Q: The target is an RRM domain-containing protein from Gnathostomata, possibly a single domain of it: MNKLYIGNLSENAAPSDLESIFKDGPFLVKTGYTFVDYPDESWALKAIEALSGKIELQGKPIEVEHSVPKRCHHSEHHQTDPI

The starting binder is a nanobody, with each chain numbered sequentially as shown: DVQLVESGGGLVQPGGSLRLSCAASGFTSSNALESWFRQAPGKEREFIGAIRVRGGSPYYAVSEKGRFTISRDNSKNTLYLQMNSLRPEDTAVYYCAADDGNGKYPLPEDFQYWGQGTLVTVSS

A model of the two together, with the target as the first chain:
């Protein structure tokens, strides 16, 4: 599974706008971002290279990056007492 | 069979406007992605923007910010490129291209069908 993060979206971006760029839809679009699944890593890397910072949607260049699955992310700030 | 035929190219002065047309036929899928590309002499083919046949917003390469508009008239199966504020560096052969709905991504190499191109010359 090769999930890509799509960022820097306009607050007006809708699933149909993303369907113009990407094959699979409808998307669950959050304020400013969404995710897209790619069939393998080769296609995911090509999508990043071709799209990130190179394509505008509603006047804003989209960001396309590898999505790292969110697990209980270990952070020094979560392990230390607040000041 | 899918056919794409561009028209509307020609000689135009800097600051001028021009509308290109791409008549499309033979598609059976509303998921088809239709796009404009251009190739200036000595340069690689450059993506301009795309739109789906079924509708939705067009999208554009960052480098084409604000001067070009893509639209489609579904009753005529015709894709348009409106070019405004033209500059000499816009001189190129303009191609329409399409993916018939089997493509996975909006990448240039995924476009299976190409028109023959129409020449736009922007010269003072």
């Amino acid at each position: 599974m090769n999930k890509l993060y799509i960022g820097n979206l306009s607050e007006n971006a809708a699933p149909s706008d993303l369907e113009s760029i990407f094959k699979d839809g409808p998307f669950l679009v959050k304020t400013g971002y969404t995710f897209v699944d790619y069939p393998d890593e080769s296609w995911a890397l090509k999508a990043i290279e071709a799209l990130s910072g190179k394509i505008e949607l509603q006047g804003k260049p989209i960001e396309v990056e590898h999505s790292v699955p969110k697990r209980c992310h270990h952070s020094e700030h979560h392990q230390t007492d607040p000041i | 069979d899918v056919q794409l035929v561009e028209s509307g190219g020609g000689l135009v002065q800097p600051g001028g406007s021009l509308r290109l047309s791409c008549a499309a036929s033979g598609f059976t899928s509303s998921n088809a992605l239709e796009s404009w590309f251009r190739q200036a002499p000595g340069k690689e083919r450059e993506f301009i923007g795309a739109i789906r046949v079924r509708g939705g917003s067009p999208y554009y390469a960052v480098s084409e910010k604000g001067r070009f508009t893509i639209s489609r008239d579904n009753s005529k199966n015709t894709l348009y490129l409106q070019m405004n504020s033209l500059r000499p560096e816009d001189t190129a052969v303009y191609y329409c291209a399409a993916d018939d709905g089997n493509g996975k991504y909006p990448l240039p190499e995924d476009f299976q069908y190409w028109g023959q191109g129409t020449l736009v010359t922007v010269s003072s």

A: Every structure and change in binding here is predicted, not measured.

Q: How does mutating the binder's tyrosine 105 to tryptophan change affinity for the target?

A: It is predicted to stay about the same, so the starting sequence remains the working design. In the binder's CDR3 loop, Tyr105 rests against target Tyr38 and Pro39. The larger ring keeps Tyr38 and exchanges Pro39 for target Trp43, apparently an even trade.

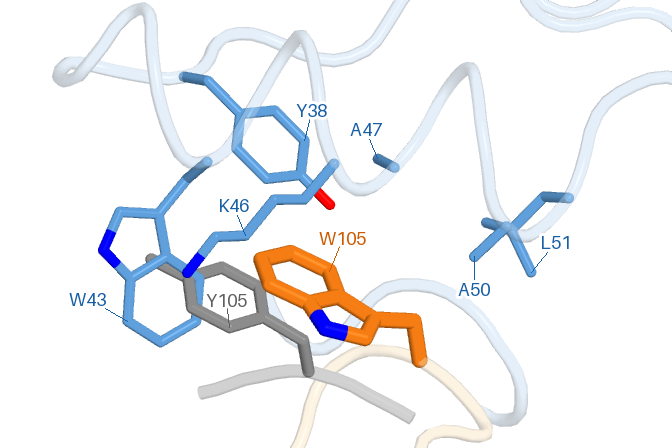
Tyrosine 105 to tryptophan, old binder overlaid on the new pose, with the old side chain gray, the new one orange and target residues, including Tyr38 and Trp43, blue. The close-ups each come from a single predicted structure, whose polar contacts are dashed; the text counts only contacts that most of the models share.

Q: Does the binder lose or gain affinity with arginine 52 to isoleucine, leucine 107 to threonine and aspartate 110 to glycine?

A: Neither, by prediction, and none is kept. In CDR2, Ile52 touches target Ser20 and Lys23 but loses arginine's hydrogen bonds to the target backbone. In CDR3, the smaller Thr107 and Gly110 let go of target Trp43. New bonds from binder Asn31 and Asp99 to target Lys23 may compensate.

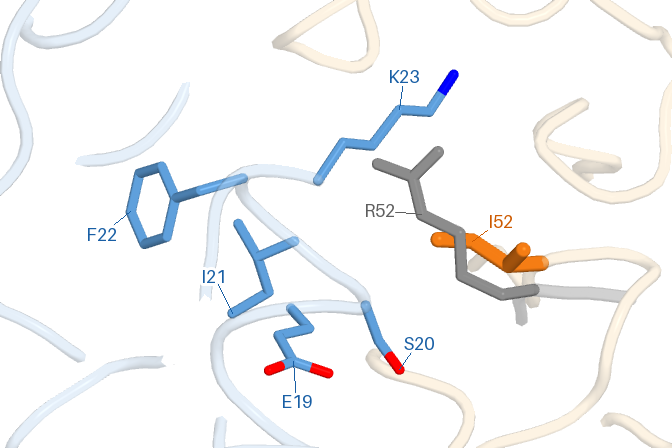
Arginine 52 to isoleucine, beside target Glu19, Ser20 and Lys23.

Q: Will glycine 55 to threonine, glycine 103 to asparagine and lysine 104 to proline let the binder engage more strongly?

A: Yes, it is predicted to, and all three enter the working design. Where glycine only grazes target Ser20, Thr55 in CDR2 hydrogen-bonds to it and fits against target Ser16 and Glu19. The two CDR3 positions stay at the fringe, near target Lys23. Threonine's hydroxyl and methyl seem suited to this polar helix, though the step isolates no single mutation.

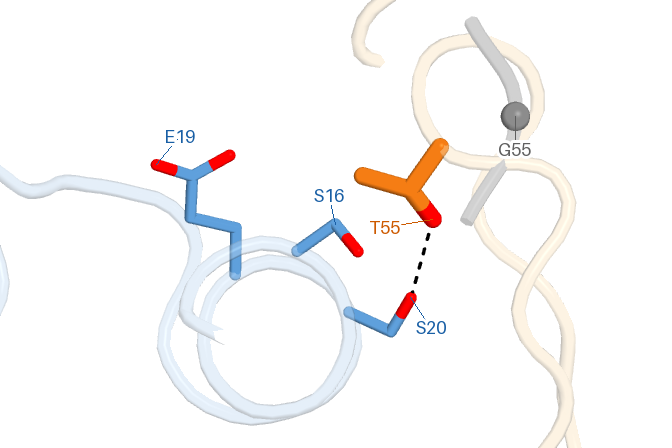
Glycine 55 to threonine, with target Ser16, Glu19 and Ser20.

Q: Would serine 57 to arginine with tyrosine 105 to phenylalanine bind better or worse than the working design?

A: Better, as modelled, and both are kept. In CDR2, serine's hydrogen bond to target Asp17 becomes a salt bridge, and the longer Arg57 also reaches target Ser16. Phe105, lacking the hydroxyl, stays against target Tyr38 and Trp43 but leaves Pro39. Either mutation, or both, could account for the gain.

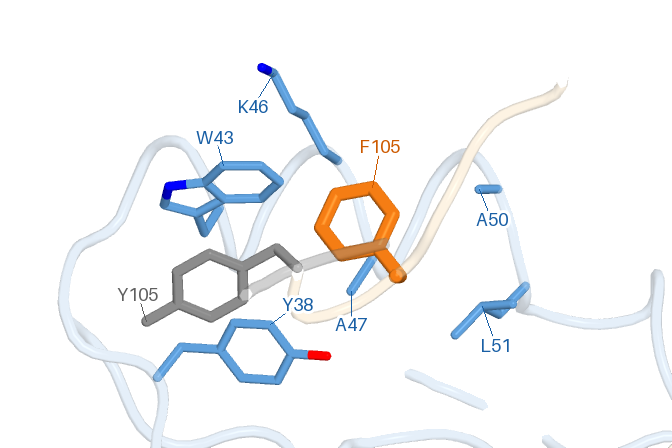
Tyrosine 105 to phenylalanine near target Tyr38 and Trp43, with the old binder overlaid on the new pose.

Q: Are arginine 54 to lysine, tyrosine 59 to isoleucine and asparagine 102 to aspartate likely to strengthen binding?

A: No, they are predicted to weaken it, and are dropped. In CDR2, binder Lys54 loses arginine's salt bridge to target Glu19 and its hydrogen bond to the Lys23 backbone. Ile59 keeps target Ile21 and Ile55 but misses Ser20, which tyrosine reaches. Binder position 102 only brushes Lys23 either way.

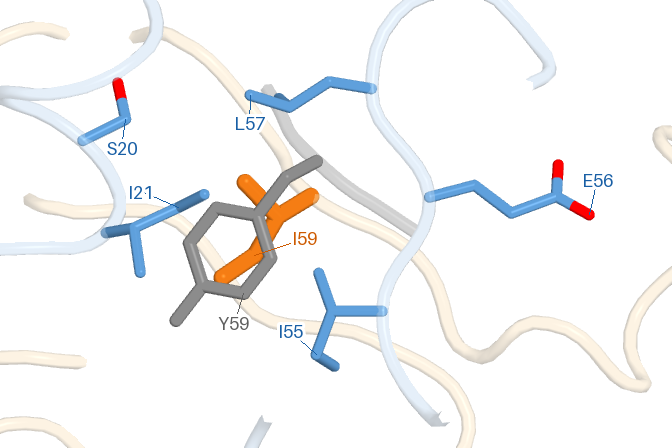
Tyrosine 59 to isoleucine, facing target Ser20, Ile21 and Ile55.

Q: Do tyrosine 59 to asparagine and proline 104 to isoleucine reduce binding?

A: Yes, computed binding falls, so neither is kept. Asn59 retains tyrosine's neighbors and hydrogen-bonds to the target's Ser20 backbone, while Ile104 makes a backbone bond with target Lys23. However, binder Arg52 loses its hold on both those residues. A small polar amide may also cover the target's Ile21 and Ile55 less well than a ring.

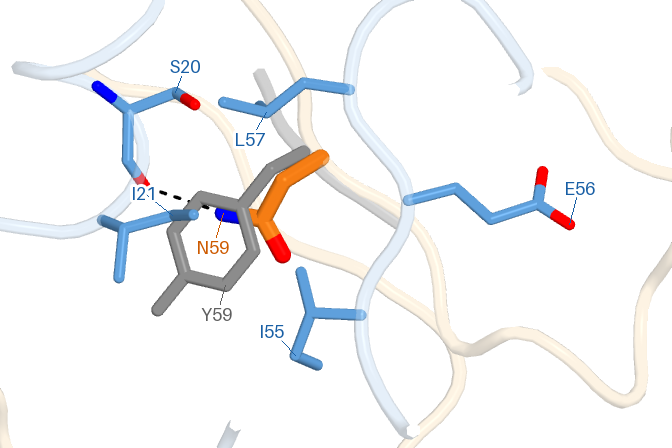
Tyrosine 59 to asparagine, with target Ser20, Ile21 and Ile55.

Q: What does arginine 57 to tyrosine do to affinity?

A: It sharply lowers predicted affinity, and Arg57 stays. Tyr57 still touches target Ser16 and bonds through its backbone to Ser20, but all contact with target Asp17 goes. Both serine and arginine bond to that carboxylate, so the likely cost is a bulky ring that leaves it without this partner.

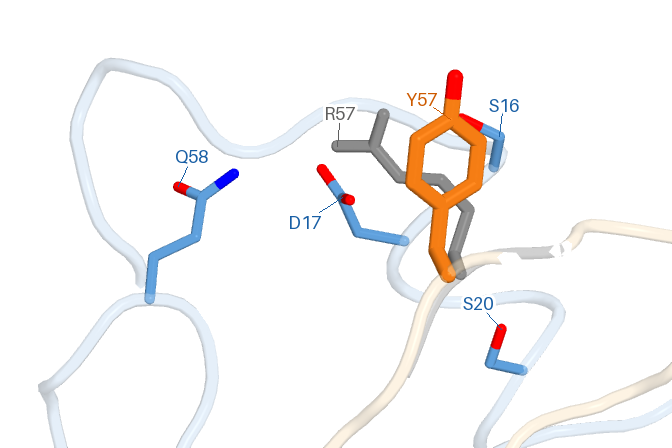
Arginine 57 to tyrosine, beside target Ser16, Asp17 and Ser20.

Q: Is affinity lost or gained with phenylalanine 105 to methionine?

A: Neither, in the prediction, so Phe105 remains. Methionine lies against target Tyr38 and Trp43 as the ring does, and adds Ala47. This patch appears to accept a flexible hydrophobic chain as readily as an aromatic one.

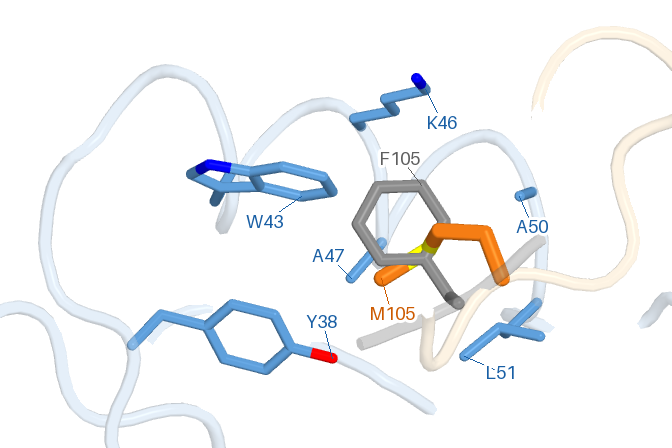
Phenylalanine 105 to methionine, among target Tyr38, Trp43 and Ala47.

Q: Will arginine 57 to serine with phenylalanine 105 to leucine make the binder hold more strongly?

A: No, about as strongly by prediction, and the working design stands. Ser57 replaces the salt bridge to target Asp17 with a hydrogen bond. Leu105 leaves target Tyr38 and settles along the helix at Trp43, Lys46 and Ala47. Serine may be an adequate partner for Asp17, or the two mutations may offset each other.

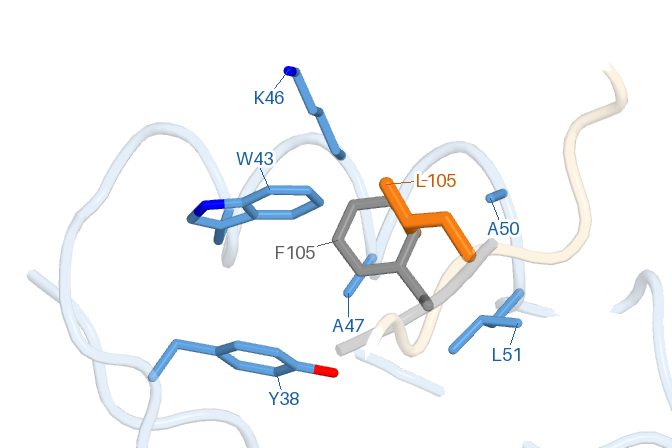
Phenylalanine 105 to leucine, with target Trp43, Lys46 and Ala47.

Q: Would a variant with tyrosine 59 to arginine, asparagine 103 to aspartate and phenylalanine 105 to proline bind better or worse?

A: Far worse, as predicted, and it is discarded. It cannot be placed reliably on the target, so there are no new contacts to interpret. Plausibly it suffers from changing two hydrophobic contacts at once: binder Tyr59 on target Ile21 and Ile55, and binder Phe105 on target Tyr38 and Trp43.

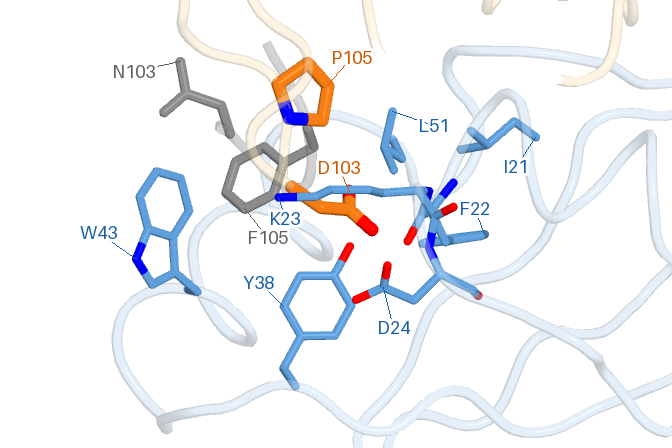
Phenylalanine 105 to proline and asparagine 103 to aspartate, overlaid on the earlier design's pose near target Lys23, Tyr38 and Trp43.

Q: Is asparagine 102 to aspartate alone likely to strengthen binding?

A: Yes, that is the prediction, and it joins the working design. Asparagine hardly reaches target Lys23, whereas the similarly sized but negative Asp102 forms a salt bridge with it. Elsewhere in CDR3, Asp110 pairs with target Lys46 and Pro106 meets target Leu51, while Phe105 leaves target Tyr38. The same mutation makes no such bridge alongside binder Lys54 and Ile59, so a combination can hide a useful change.

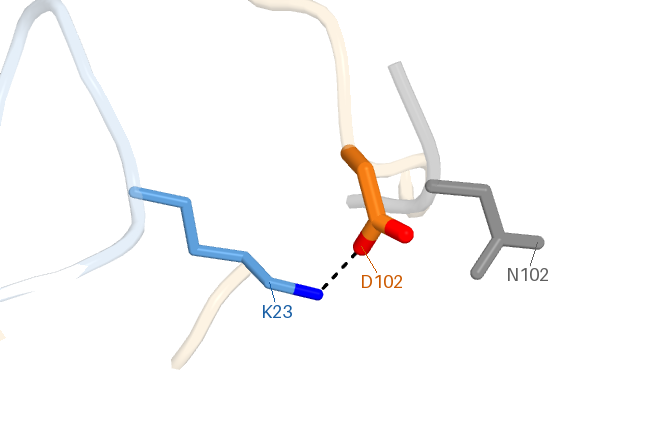
Asparagine 102 to aspartate, next to target Lys23.

Q: Do phenylalanine 105 to proline and aspartate 110 to threonine reduce binding?

A: Yes, modelled binding drops steeply, and both are rejected. Thr110 touches target Trp43 but cannot keep the salt bridge to Lys46. Pro105 still meets much of that target helix, losing Ala50 and gaining Tyr38, and binder Asn103 picks up contacts. The lost charge pair or proline's constraint on the loop may outweigh those additions.

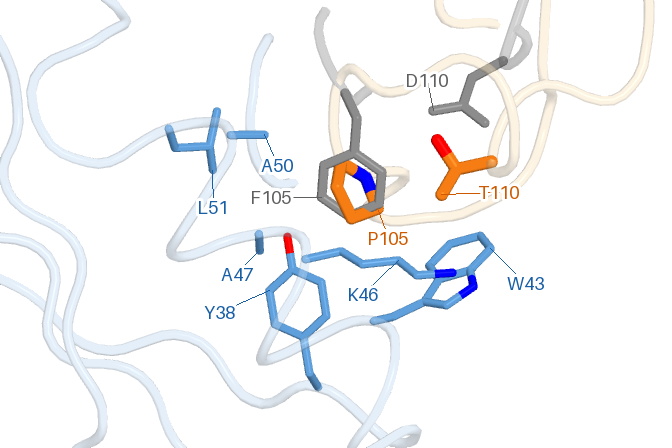
Phenylalanine 105 to proline and aspartate 110 to threonine, with target Tyr38, Trp43 and Lys46.

Q: How do leucine 33 to tyrosine, arginine 54 to lysine and aspartate 102 to glutamate change affinity?

A: They are expected to lower it greatly, so none carries forward. Tyr33 in CDR1 gains a hydrogen bond to the target's Ile21 backbone. But binder Lys54 and Glu102 lose the salt bridges to target Glu19 and Lys23 respectively, and binder Arg52 slips off target Ser20. Keeping a charge evidently need not keep its pairing when reach and shape change.

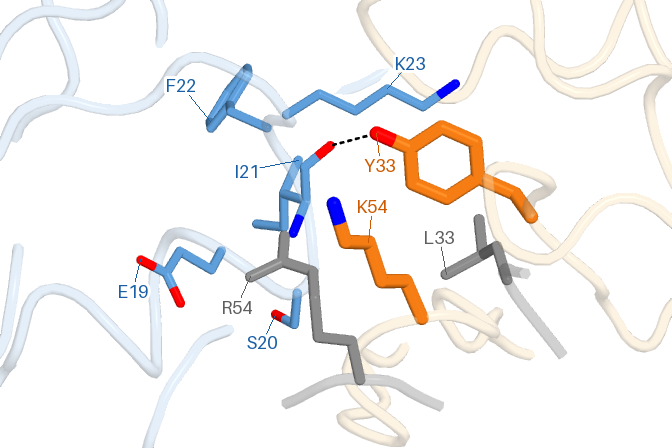
Leucine 33 to tyrosine and arginine 54 to lysine, near target Glu19, Ile21 and Lys23.

Q: Does affinity rise or fall with leucine 33 to arginine, arginine 52 to asparagine and arginine 54 to glutamine?

A: Predicted affinity falls a long way, and the working design is unchanged. Neither Arg33 nor Gln54 finds a lasting partner, and the short Asn52 touches target Ser20 without arginine's bonds to the backbone. The salt bridges to target Glu19 and Lys46 also vanish. The loss is plausibly spread across this polar network.

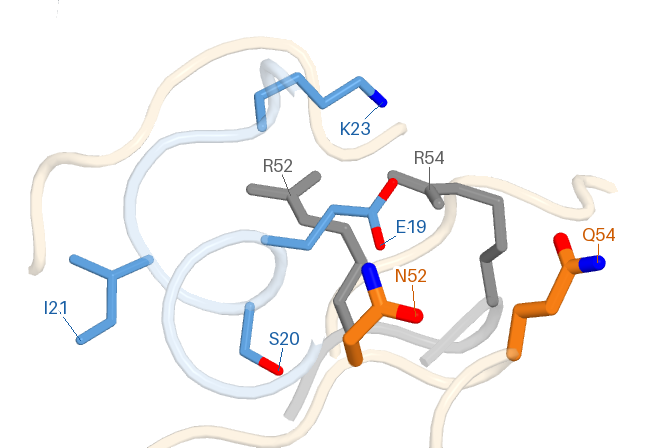
Arginine 52 to asparagine and arginine 54 to glutamine, beside target Glu19, Ser20 and Lys23.

Q: Will arginine 52 to tyrosine let the binder engage more strongly?

A: No, less strongly as computed, so it is set aside. The ring lies against target Glu19, Ser20 and Lys23 but loses the hydrogen bonds to the backbone of the first two. Binder Asp102 also loses its salt bridge. Surface contact seems a poor substitute for those polar links.

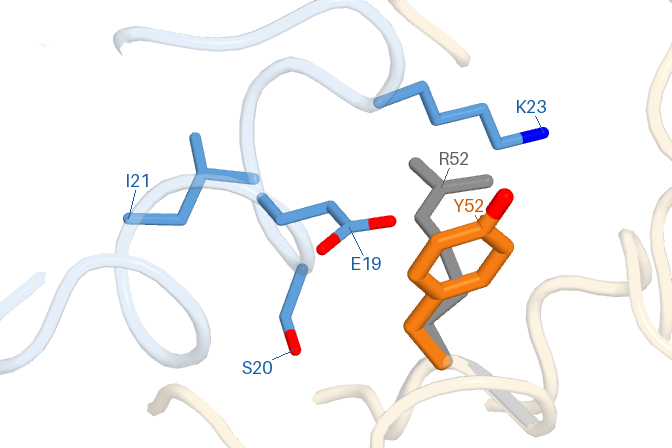
Arginine 52 to tyrosine, with target Glu19, Ser20 and Lys23.

Q: Would arginine 52 to lysine bind better or worse than the working design?

A: Worse, by prediction, and Arg52 stays. Lysine keeps the charge and the bond to the target's Glu19 backbone, but not the bond to Ser20. Arginine's branched tip can probably serve both carbonyls at once. The earlier isoleucine variant holds level without either bond, but it has other mutations and new contacts that may compensate.

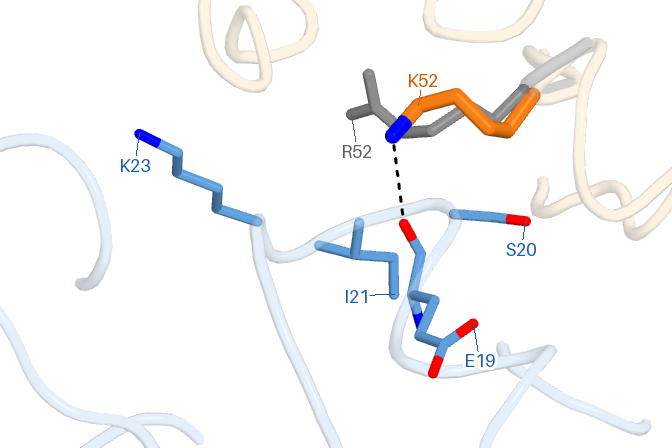
Arginine 52 to lysine, facing target Glu19, Ser20 and Lys23.

Q: Is arginine 54 to leucine likely to strengthen binding?

A: No, it is predicted to be neutral and is not adopted. Leucine gives up the salt bridge to target Glu19 and the bond to the Lys23 backbone, with no stable contact in return. The contacts do not explain why this costs so little. It cautions against blaming binder position 54 alone for the earlier losses.

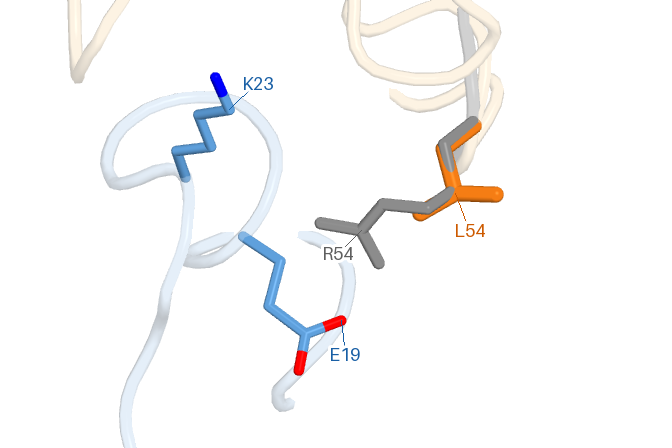
Arginine 54 to leucine, near target Glu19 and Lys23.

Q: Do threonine 55 to glycine and arginine 57 to serine reduce binding?

A: Yes, modelled binding declines, so both reversions are dropped. Gly55 loses the contact with target Glu19 and the hydrogen bond to Ser20, while Ser57 offers target Asp17 a hydrogen bond in place of a salt bridge. Since Ser57 is tolerated alongside Leu105, losing Thr55 may matter more, though neither reversion is tested alone.

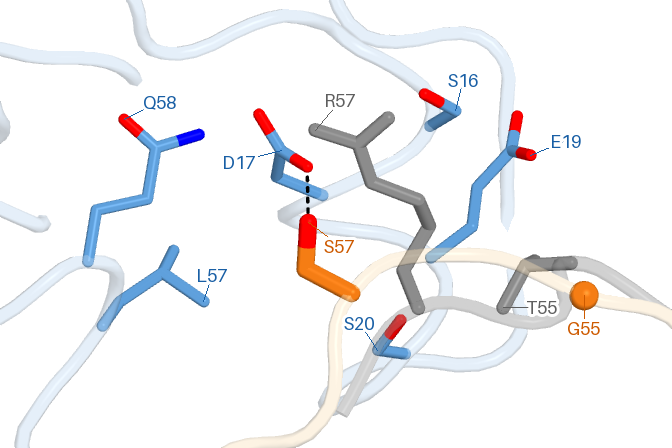
Arginine 57 to serine and threonine 55 to glycine, with target Ser16, Asp17, Glu19 and Ser20.

Q: Which design comes out best overall?

A: The working design carrying Thr55, Arg57, Asp102, Asn103, Pro104 and Phe105. It is predicted to bind far better than the start, with moderate confidence in its interface. Its sequence is: DVQLVESGGGLVQPGGSLRLSCAASGFTSSNALESWFRQAPGKEREFIGAIRVRTGRPYYAVSEKGRFTISRDNSKNTLYLQMNSLRPEDTAVYYCAADDGDNPFPLPEDFQYWGQGTLVTVSS

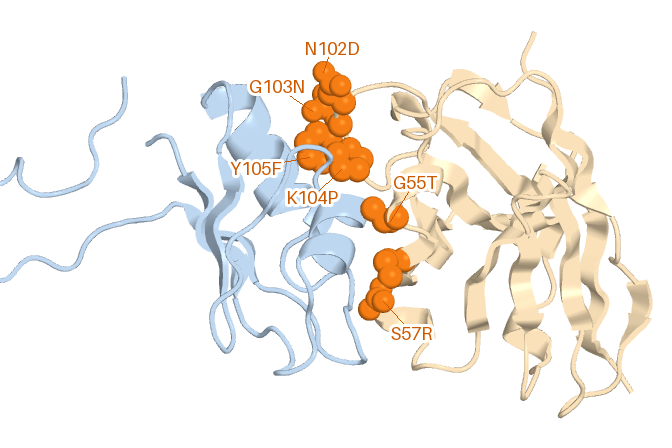
The whole final complex, target pale blue and binder pale orange, with side chains that differ from the start as orange spheres.

Q: What does this target want from a binder?

A: Along the target helix from Ser16 to Ile21, the predictions favor a CDR2 rich in hydrogen-bond donors: Arg52 for the backbone, Thr55 for Ser20, and Arg57, or perhaps serine, for Asp17. Binder Tyr59 covers target Ile21 and Ile55, and every variant replacing it fares worse, though always with other mutations. Framework Tyr60 and Val62 make backbone bonds to target Glu56 and Lys54, but their importance is untested.

In CDR3, the predictions favor aspartates at 102 and 110, facing target Lys23 and Lys46, with the clearer evidence for 102. Binder position 105 suits a hydrophobic side chain near target Trp43, with methionine doing about as well as phenylalanine. Binder Arg54 appears dispensable despite its salt bridge.

They disfavor tyrosine at binder position 57, tyrosine or lysine at 52, and the combinations that put proline at 105. Even swaps that preserve charge deserve caution, since this surface appears sensitive to a side chain's length and shape.